Q: What is the starting design, and how does it sit on its target?

A: It is a 70-residue minibinder against Down syndrome cell adhesion molecule-like protein Dscam2 from Parasitengona, possibly just one domain. The structures and all effects on binding are a model's presumably reasonable guesses, not measurements.

Target: MFFTSIFCLLLLLNSINSSIPPKLMPMPTFQPFKEGSVFRFLCGVQYGSAPFKFNWFINSKLISNHLPDVSIDTKEDESTLKIKYVKSENSGNYTCVVNNEFGKDSQSVMLIVKCKFNFLMRETFLMCLTTLSAPLKWLVEPKDLHLIHGESGKIECKATGFPLPTVTWYKNSEIVSKNEEINIERASKNDKGVYECVADNEINESLRKMLKVDVKCE

Starting binder: NSGLSQEEKEAIFDAAMMKLARDVEQLEADVDEKVAGASSEKKQREYSKVLREIRAKANAVIAIKDALFN

The two are predicted to dock like this:
């Protein structure tokens, strides 16, 4: 019978073996919203073993305290983020993370505000357009690496912000990678030196951090 | 700016603002059509390009405003 739901099957499995990490119900991952609209992001558990813990992030930063324009209502198996009057500064990437003792799941929604043109207050339109971005912040800040010749390692940097930044690695003022990670498989003296990670979204002030890779002989 | 009345400066700025509003509306409509049915990752990339372009157009109008009104 094809009408047995995944939920019913998972309940049968859970009743026998009872250790299922959470799975969130899929939600639309992007919609633009007109300035002044109500934004709601429902983060609901589809299946998994209770109890659940919900955490919300904007541009990868935890929303640990209430913000004046954002409310979060958390229930046993769902959490709802609401913005009553969307404004340009609310544009960003909103992530819900659910945890139980067996694992986690997450999903994100990109909120883009469409600025409203008002004949009576034309300059507010201009201000709205210039505040659609959010400053860059390190998610993984690059740090020095110390290796022995032949050892493997990696250097990593990761940034968030809105619009989402891209990362570029430099060594001796030359681009050596556009990936968030540089993997060093067998360290040699050629891997030694000063590297710079640059995160940039072409709108906000870029983030830059230098680090040193040192390689010692044994 | 010397040589322009306050009324002329306001008219130039109003025209720039009306063009900006039309350009932004067009950019938003074009990207909405382009990303209809697309993956979340593609939607984010395309809207990021539009936001950069909107910001550049807004900055150009800010420059006009500054030149007209100091």
């Amino acid at each position: 019978m094809f009408f047995t739901s995944i939920f019913c099957l998972l309940l049968l499995l859970n009743s026998i073996n009872s250790s299922i990490p959470p799975k969130l119900m899929p939600m639309p991952t992007f919609q633009p919203f007109k300035e002044g609209s109500v934004f709601r992001f429902l983060c609901g558990v589809q299946y998994g073993s209770a109890p659940f813990k919900f955490n919300w992030f904007i541009n990868s930063k935890l929303i640990s305290n209430h913000l004046p324009d954002v409310s979060i209502d958390t229930k046993e198996d769902e959490s709802t983020l609401k913005i009553k009057y969307v404004k340009s500064e609310n544009s960003g990437n909103y992530t819900c993370v659910v945890n139980n003792e067996f694992g986690k799941d997450s999903q994100s929604v990109m909120l883009i505000v469409k600025c409203k043109f008002n004949f009576l207050m034309r300059e507010t339109f201009l201000m709205c357009l210039t505040t659609l971005s959010a400053p860059l912040k390190w998610l993984v800040e690059p740090k020095d690496l110390h290796l022995i010749h032949g050892e493997s390692g990696k250097i990593e940097c990761k940034a968030t912000g809105f619009p989402l930044p891209t990362v570029t690695w430099y060594k001796n003022s030359e681009i050596v990678s556009k990936n968030e990670e540089i993997n060093i498989e067998r360290a040699s003296k050629n891997d030694k030196g000063v590297y710079e990670c640059v995160a940039d979204n072409e709108i906000n002030e870029s983030l830059r951090k230098m680090l040193k890779v040192d390689v010692k002989c044994e | 700016n010397s040589g322009l009345s306050q009324e002329e400066k306001e008219a130039i700025f109003d025209a720039a603002m009306m063009k900006l509003a039309r350009d932004v509306e067009q950019l938003e409509a074009d990207v909405d059509e382009k990303v209809a049915g697309a993956s979340s990752e593609k939607k984010q990339r395309e809207y990021s390009k539009v936001l950069r372009e909107i910001r550049a157009k807004a900055n150009a109008v800010i420059a006009i405003k500054d030149a007209l009104f100091n």

The binder's first helix lies against the target's Lys114, Phe117 and a helix spanning Arg122 to Thr130. Its second helix runs from the target's Phe30 past Pro163 and Ile203 to that same target helix. Mutations are always in the binder, and the partners named for them are the target's.

Q: What do M17I, Y47E and S48R do? Met17 rests on Phe117, Arg122, Phe125 and Leu126, Tyr47 on Phe30, Pro32 and Ile112, and Ser48 on Pro163.

A: Predicted affinity decreases sharply, and the binder finds no reliable placement. Two new charges facing nonpolar surface may be responsible, though no mutation is isolated.

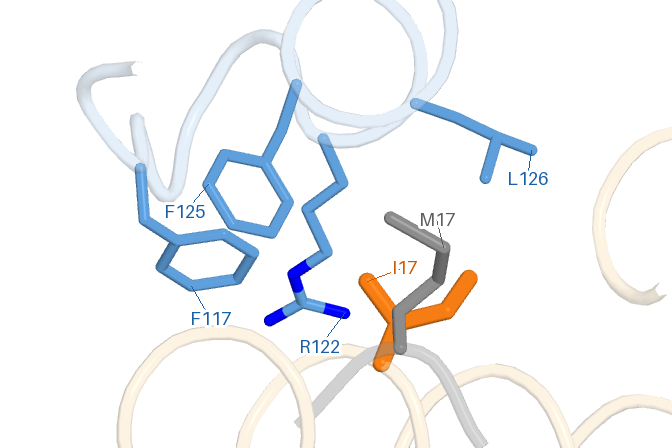
M17I overlaid on the earlier pose near Phe117 and Phe125, with the old side chain gray, the new one orange and target residues blue. Here and below, any dashes link polar atoms that lie close in one sampled model; some don't hold up in repeat predictions, and the text doesn't count them.

Q: What about K43G, I54F and R55A? Lys43 touches Phe30, Ile54 touches Leu129, and Arg55 meets Ile203 and hydrogen-bonds to Ser133 and the Thr130 backbone.

A: This design is predicted to bind worse. Phe54 adds Phe125, but Gly43 only grazes Phe30, and Ala55 lies against Glu202 and Ile203 without those hydrogen bonds. The binder shifts, pulling its Met17 off Phe125 and Leu126, which may outweigh the gains.

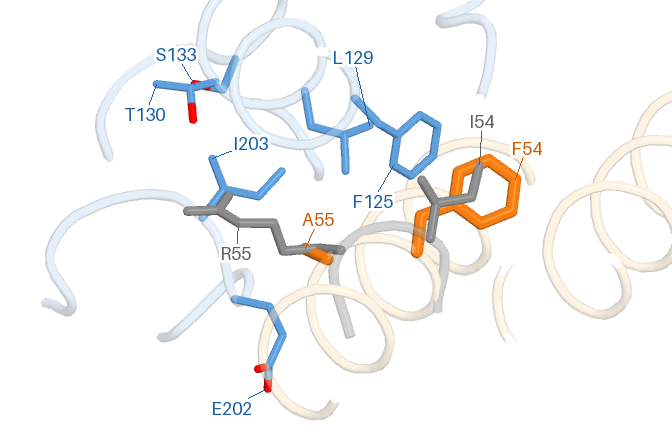
R55A and I54F near Phe125, Leu129 and Ile203.

Q: And L20N, R52D and I62K? Leu20 covers Phe125 and Leu129, Ile62 covers Leu126, and Arg52 contacts Asn201 and Ile203 and pairs with Glu202.

A: A much weaker binder is expected, with no dependable pose. Polar groups probably suit the greasy target helix poorly, and Asp52 could repel Glu202.

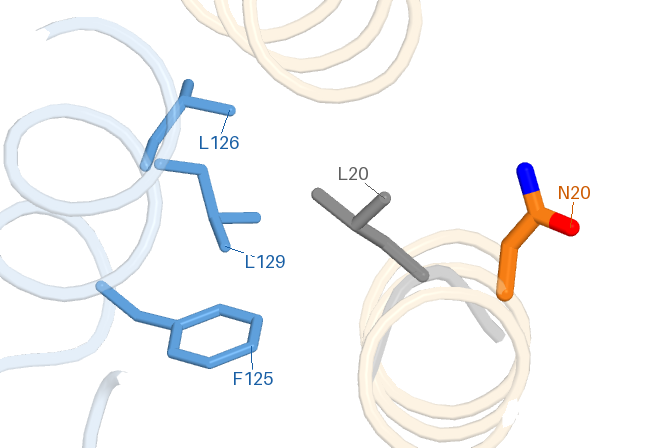
L20N overlaid on the earlier pose beside Phe125, Leu126 and Leu129.

Q: How do Y47E, R55E and V61I fare? Tyr47 lies on Phe30 and Pro32, Arg55 on Thr130 and Ile203, and Val61 on Leu126.

A: They come out far behind in the prediction, and the complex is uncertain. Both designs carrying Glu47 lose their pose, suggesting that charge is unwelcome beside Phe30, although Glu55 could also contribute.

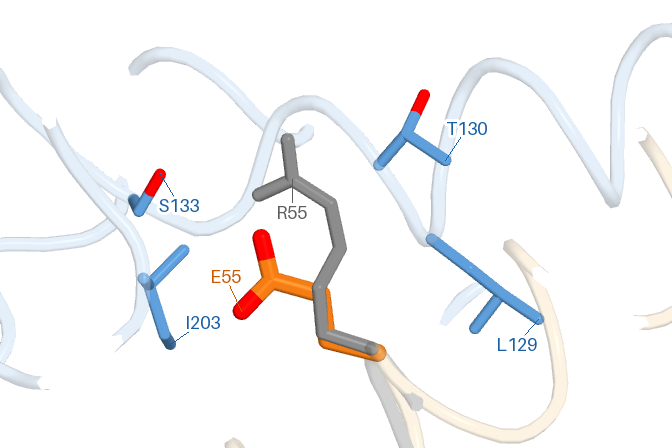
R55E overlaid on the earlier pose near Thr130, Ser133 and Ile203.

Q: What happens with R52N, I54L and R55Q? The arginines make polar contacts with Asn201, Glu202, Thr130 and Ser133, while Ile54 touches Leu129.

A: Predicted affinity is about unchanged, so the starting design remains the baseline. Leu54 keeps Leu129, while Asn52 and Gln55 simply rest on Ile203. The arginines' polar bonds seem dispensable here, perhaps because water competes for them.

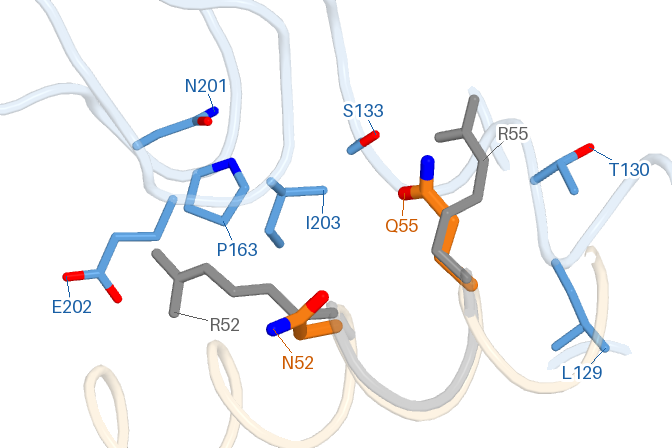
R55Q and R52N near Thr130, Glu202 and Ile203.

Q: And Y47L, S48I and R55W? Tyr47 spans Phe30, Pro32 and Ile112, Ser48 meets Pro163, and Arg55 reaches Thr130, Ser133 and Ile203.

A: The design comes out roughly level in the prediction and is not kept. Leu47 retains only Phe30, Ile48 touches Met110 and Pro163, and Trp55 lies on Ile203. New nonpolar contacts may offset the lost ones.

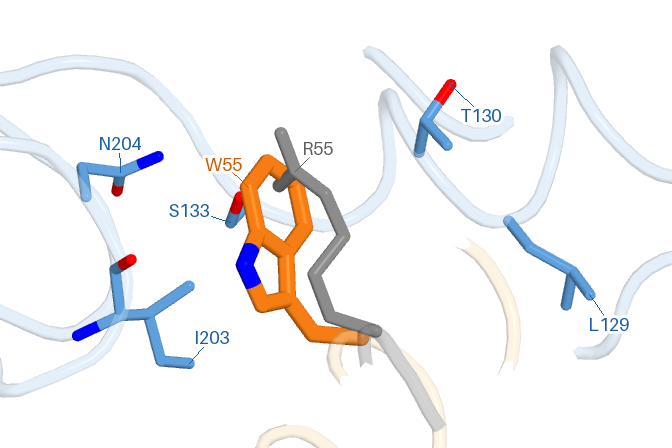
R55W near Thr130, Ser133 and Ile203.

Q: What of M18L, A29S and K42E? Met18 touches Phe117, while Ala29 and Lys42 have no lasting partner.

A: Predicted affinity increases, and this becomes the baseline. Leu18 reaches both Phe117 and Phe119, plausibly fitting the aromatic pair better. Ser29 and Glu42 stay clear of the target, but the binder's Gln44 gains hydrogen bonds to Thr160 and the Gly161 backbone. No single mutation can take the credit.

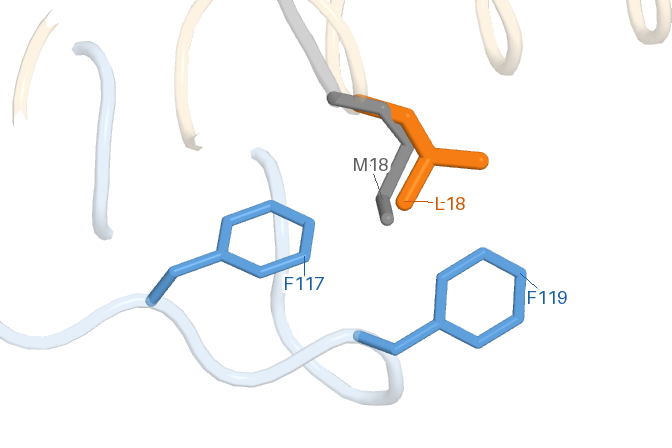
M18L beside Phe117 and Phe119.

Q: What do D32E, S40K and Q44N do? Asp32 pairs with Lys114, Ser40 hydrogen-bonds to the Thr29 backbone, and Gln44 to Thr160 and Gly161.

A: The result is a much poorer predicted binder. Glu32 keeps the salt bridge, but Lys40 bonds to the Ser108 backbone instead. Asn44 touches Met110 and Leu164 without either hydrogen bond, probably because it is one carbon shorter.

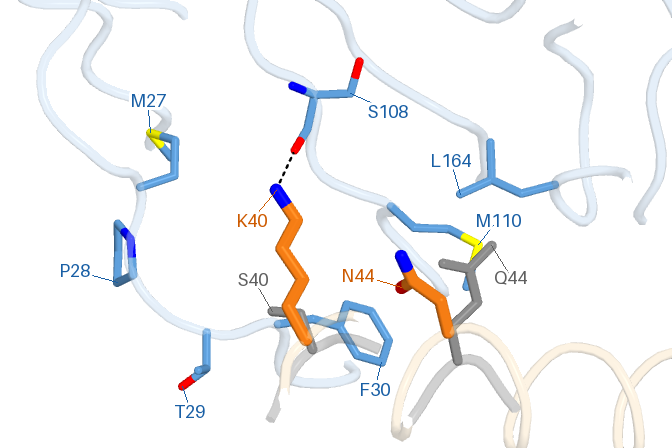
Q44N and S40K near Thr29, Ser108 and Leu164.

Q: And E10L, Y47K and R52A? Glu10 pairs with Arg122, Tyr47 contacts Phe30, Pro32, Lys114 and Phe162, and Arg52 bonds to the Leu164 backbone.

A: The design is predicted to bind far worse, with no trustworthy pose. Two polar links are removed, and Lys47 would put a positive charge near Lys114. Position 47 seems to dislike either charge.

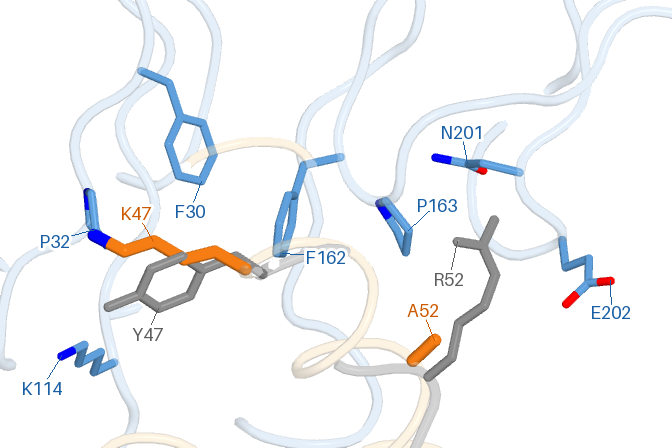
Y47K and R52A overlaid on the earlier pose near Phe30, Lys114 and Glu202.

Q: How about E28Q, V61I and K65L? Glu28 lies against Lys114, Val61 against Leu126, and Lys65 forms a salt bridge with Glu123.

A: There is a large decrease in predicted affinity. Gln28 still touches Lys114, while Ile61 and Leu65 merely brush Leu126. Neutralizing two residues that face opposite charges is a plausible cause.

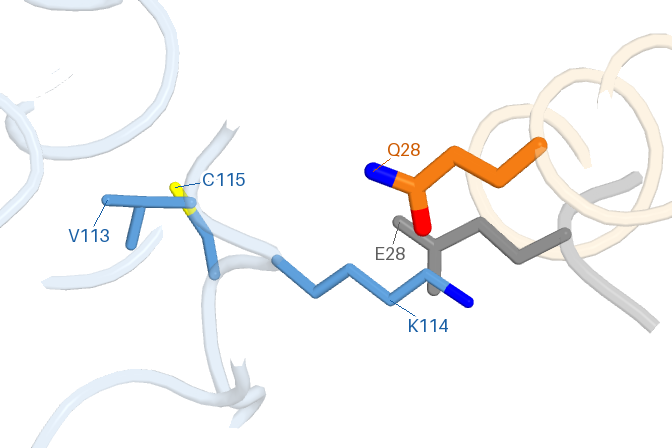
E28Q beside Lys114.

Q: What follows from D14E, M17L and R55E? Asp14 pairs with Arg122, Met17 sits among Phe117, Phe125 and Leu126, and Arg55 contacts Thr130 and Ile203.

A: This one falls far behind in the prediction and has no settled position. Glu55 might repel the nearby Glu202, but the two subtler mutations could matter too.

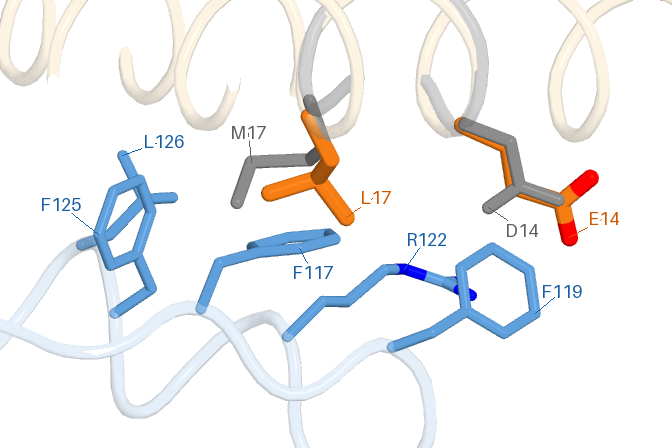
M17L and D14E overlaid on the earlier pose near Phe117, Arg122 and Phe125.

Q: And E10M, L20I and R52Q? Glu10 pairs with Arg122, Leu20 covers Phe125 and Leu129, and Arg52 bonds to the Leu164 backbone.

A: It is expected to be a weaker binder. Gln52 hydrogen-bonds to Glu202, but Met10 cannot form the salt bridge, and Ile20 keeps only Leu129. Leucine's shape may be what reaches Phe125.

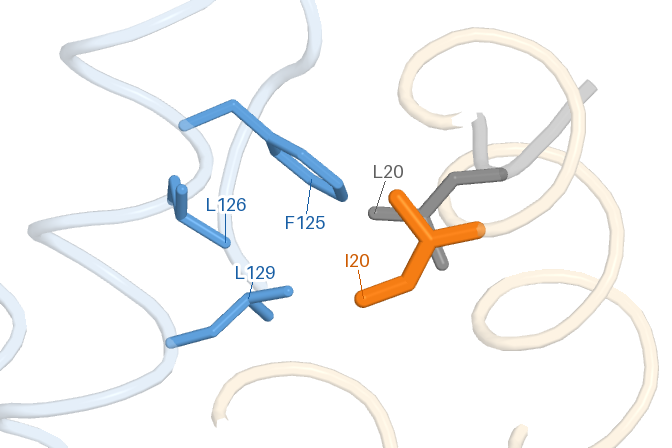
L20I beside Phe125, Leu126 and Leu129.

Q: What about M17I, E41D and L51Q? Met17 touches Phe117, Arg122, Phe125 and Leu126, Glu41 has no steady partner, and Leu51 meets Leu132, Phe162 and Pro163.

A: The design comes out ahead in the prediction, and all three mutations enter the baseline. Gln51 keeps leucine's partners and adds a hydrogen bond to the Leu129 backbone, which may anchor it. Ile17 gives up Phe125, Asp41 makes no lasting contact, and the binder's Arg52 and Arg55 both pair with Glu202. The earlier setback involving M17I thus probably comes from its companions.

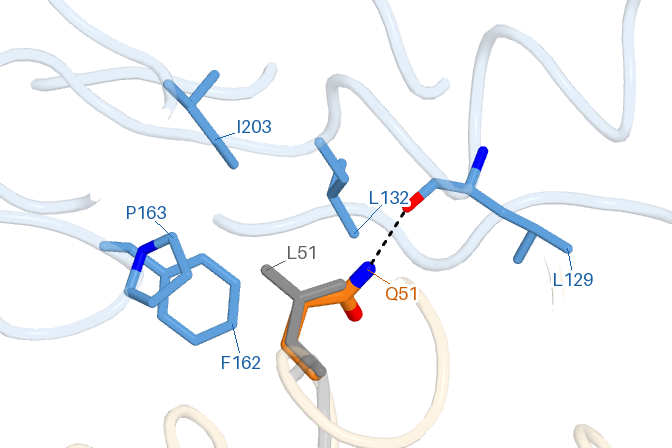
L51Q among Leu129, Leu132, Phe162 and Pro163.

Q: How do D14E, S48Y and A58W fare? Asp14 pairs with Arg122, Ser48 touches Pro163 and bonds to the Leu164 backbone, and Ala58 faces Leu129.

A: Predicted affinity decreases greatly, and no convincing pose emerges. Large rings replacing two small side chains probably crowd the interface, though Glu14 is also in an earlier design that loses its pose.

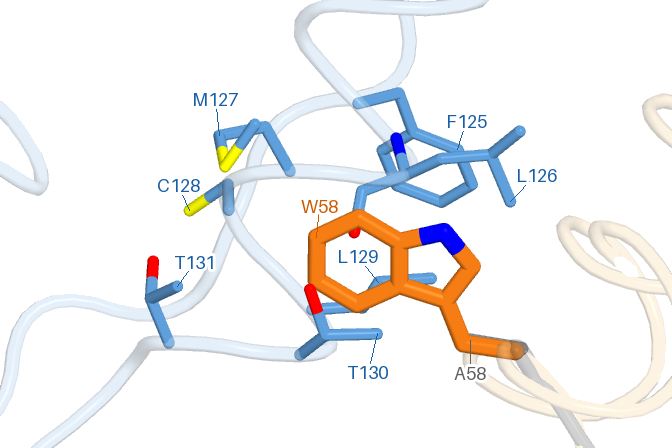
A58W overlaid on the earlier pose near Leu126, Leu129 and Thr130.

Q: And E28D, D32S and Q51E? Glu28 and Asp32 meet Lys114, while Gln51 bonds to the Leu129 backbone beside Phe162.

A: That makes a far poorer predicted binder. None of the new residues holds a steady contact. Lys114 loses its acidic partners, and charged Glu51, unable to donate a hydrogen bond, likely suits a pocket that accepts leucine or glutamine poorly.

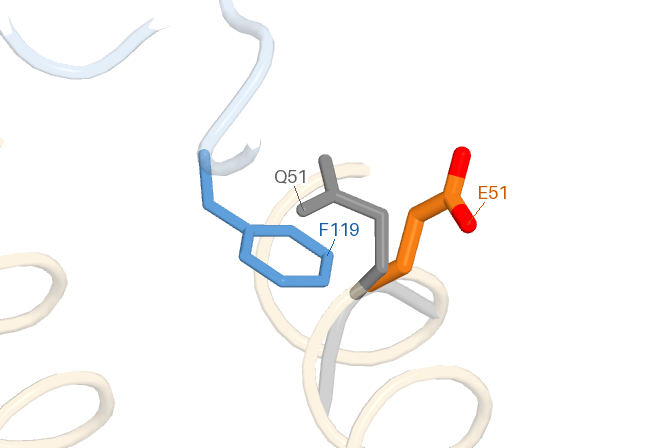
Q51E with the old binder overlaid on the new pose, near Phe119.

Q: What do L18A, S40P and S48P do? Leu18 covers Phe117 and Phe119, and the serines bond to the backbones of Thr29 and Leu164.

A: The design is predicted to bind much worse. Ala18 loses both rings. Pro40 touches Thr29 and Pro48 touches Pro163, but neither hydrogen-bonds. Proline may also distort the binder's helix, where Gln44 loses its bonds to Thr160 and Gly161.

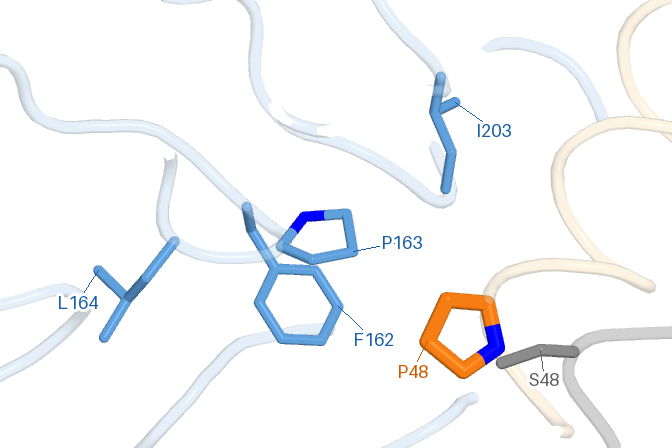
S48P beside Pro163 and Leu164.

Q: What about D14Q, S48V and R55Y? Asp14 pairs with Arg122, Ser48 bonds to Leu164, and Arg55 touches Thr130 and Ile203 and pairs with Glu202.

A: A considerably weaker binder is expected. Gln14 only skims Arg122 and Glu123, Val48 touches Met110 and Pro163, and Tyr55 keeps just Ile203. Similar mutations at 48 and 55 are tolerated in the starting design, so the lost Asp14 salt bridge is a suspect, though this baseline may depend more on Ser48 and Arg55.

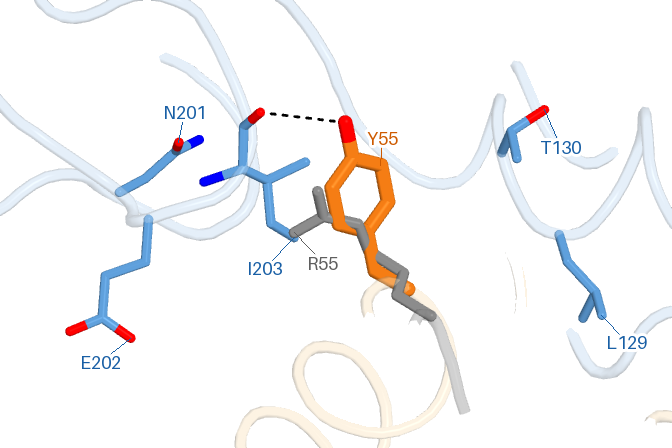
R55Y near Thr130, Glu202 and Ile203.

Q: Which design is best overall?

A: The one carrying M17I, M18L, A29S, E41D, K42E and L51Q. It is predicted to bind far better than the start, with a confidently modelled interface.

Final binder: NSGLSQEEKEAIFDAAILKLARDVEQLESDVDEKVAGASSDEKQREYSKVQREIRAKANAVIAIKDALFN

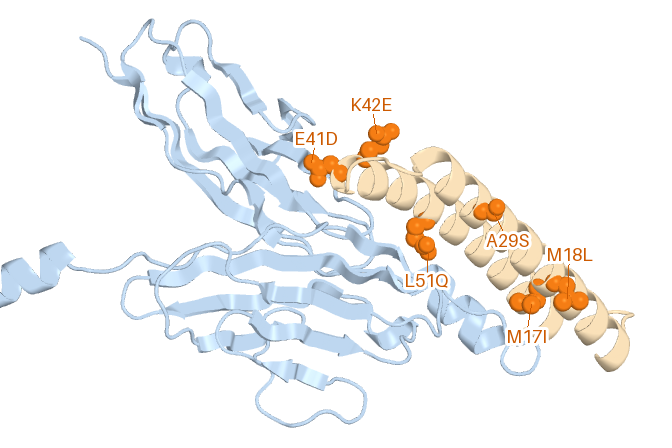
The final complex, with the target pale blue, the binder pale orange and the side chains that differ from the start as orange spheres.

Q: What does this target want from a binder?

A: Since mutations come in groups, the lessons are inferences. The predictions favor nonpolar side chains against the target's Phe117, Phe119, Phe125, Leu126 and Leu129, supplied by the binder's Ile17, Leu18, Leu20, Val61, Ile62 and a small Ala58. Position 47 suits tyrosine, or perhaps leucine, against the target's Phe30.

They also favor matched charges: binder acids at 10 and 14 for the target's Arg122, acids at 28 and 32 for its Lys114, and lysine at 65 for its Glu123. The binder's Ser40, Gln44, Ser48 and Gln51 supply hydrogen bonds, mostly to target backbone, while its arginines at 52 and 55 look more replaceable.

The predictions disfavor charge at binder position 47, acids at 51, 52 or 55, polar residues at 20 or 62, bulky rings at 48 or 58, proline in the second helix, and shorter side chains at 18 or 44.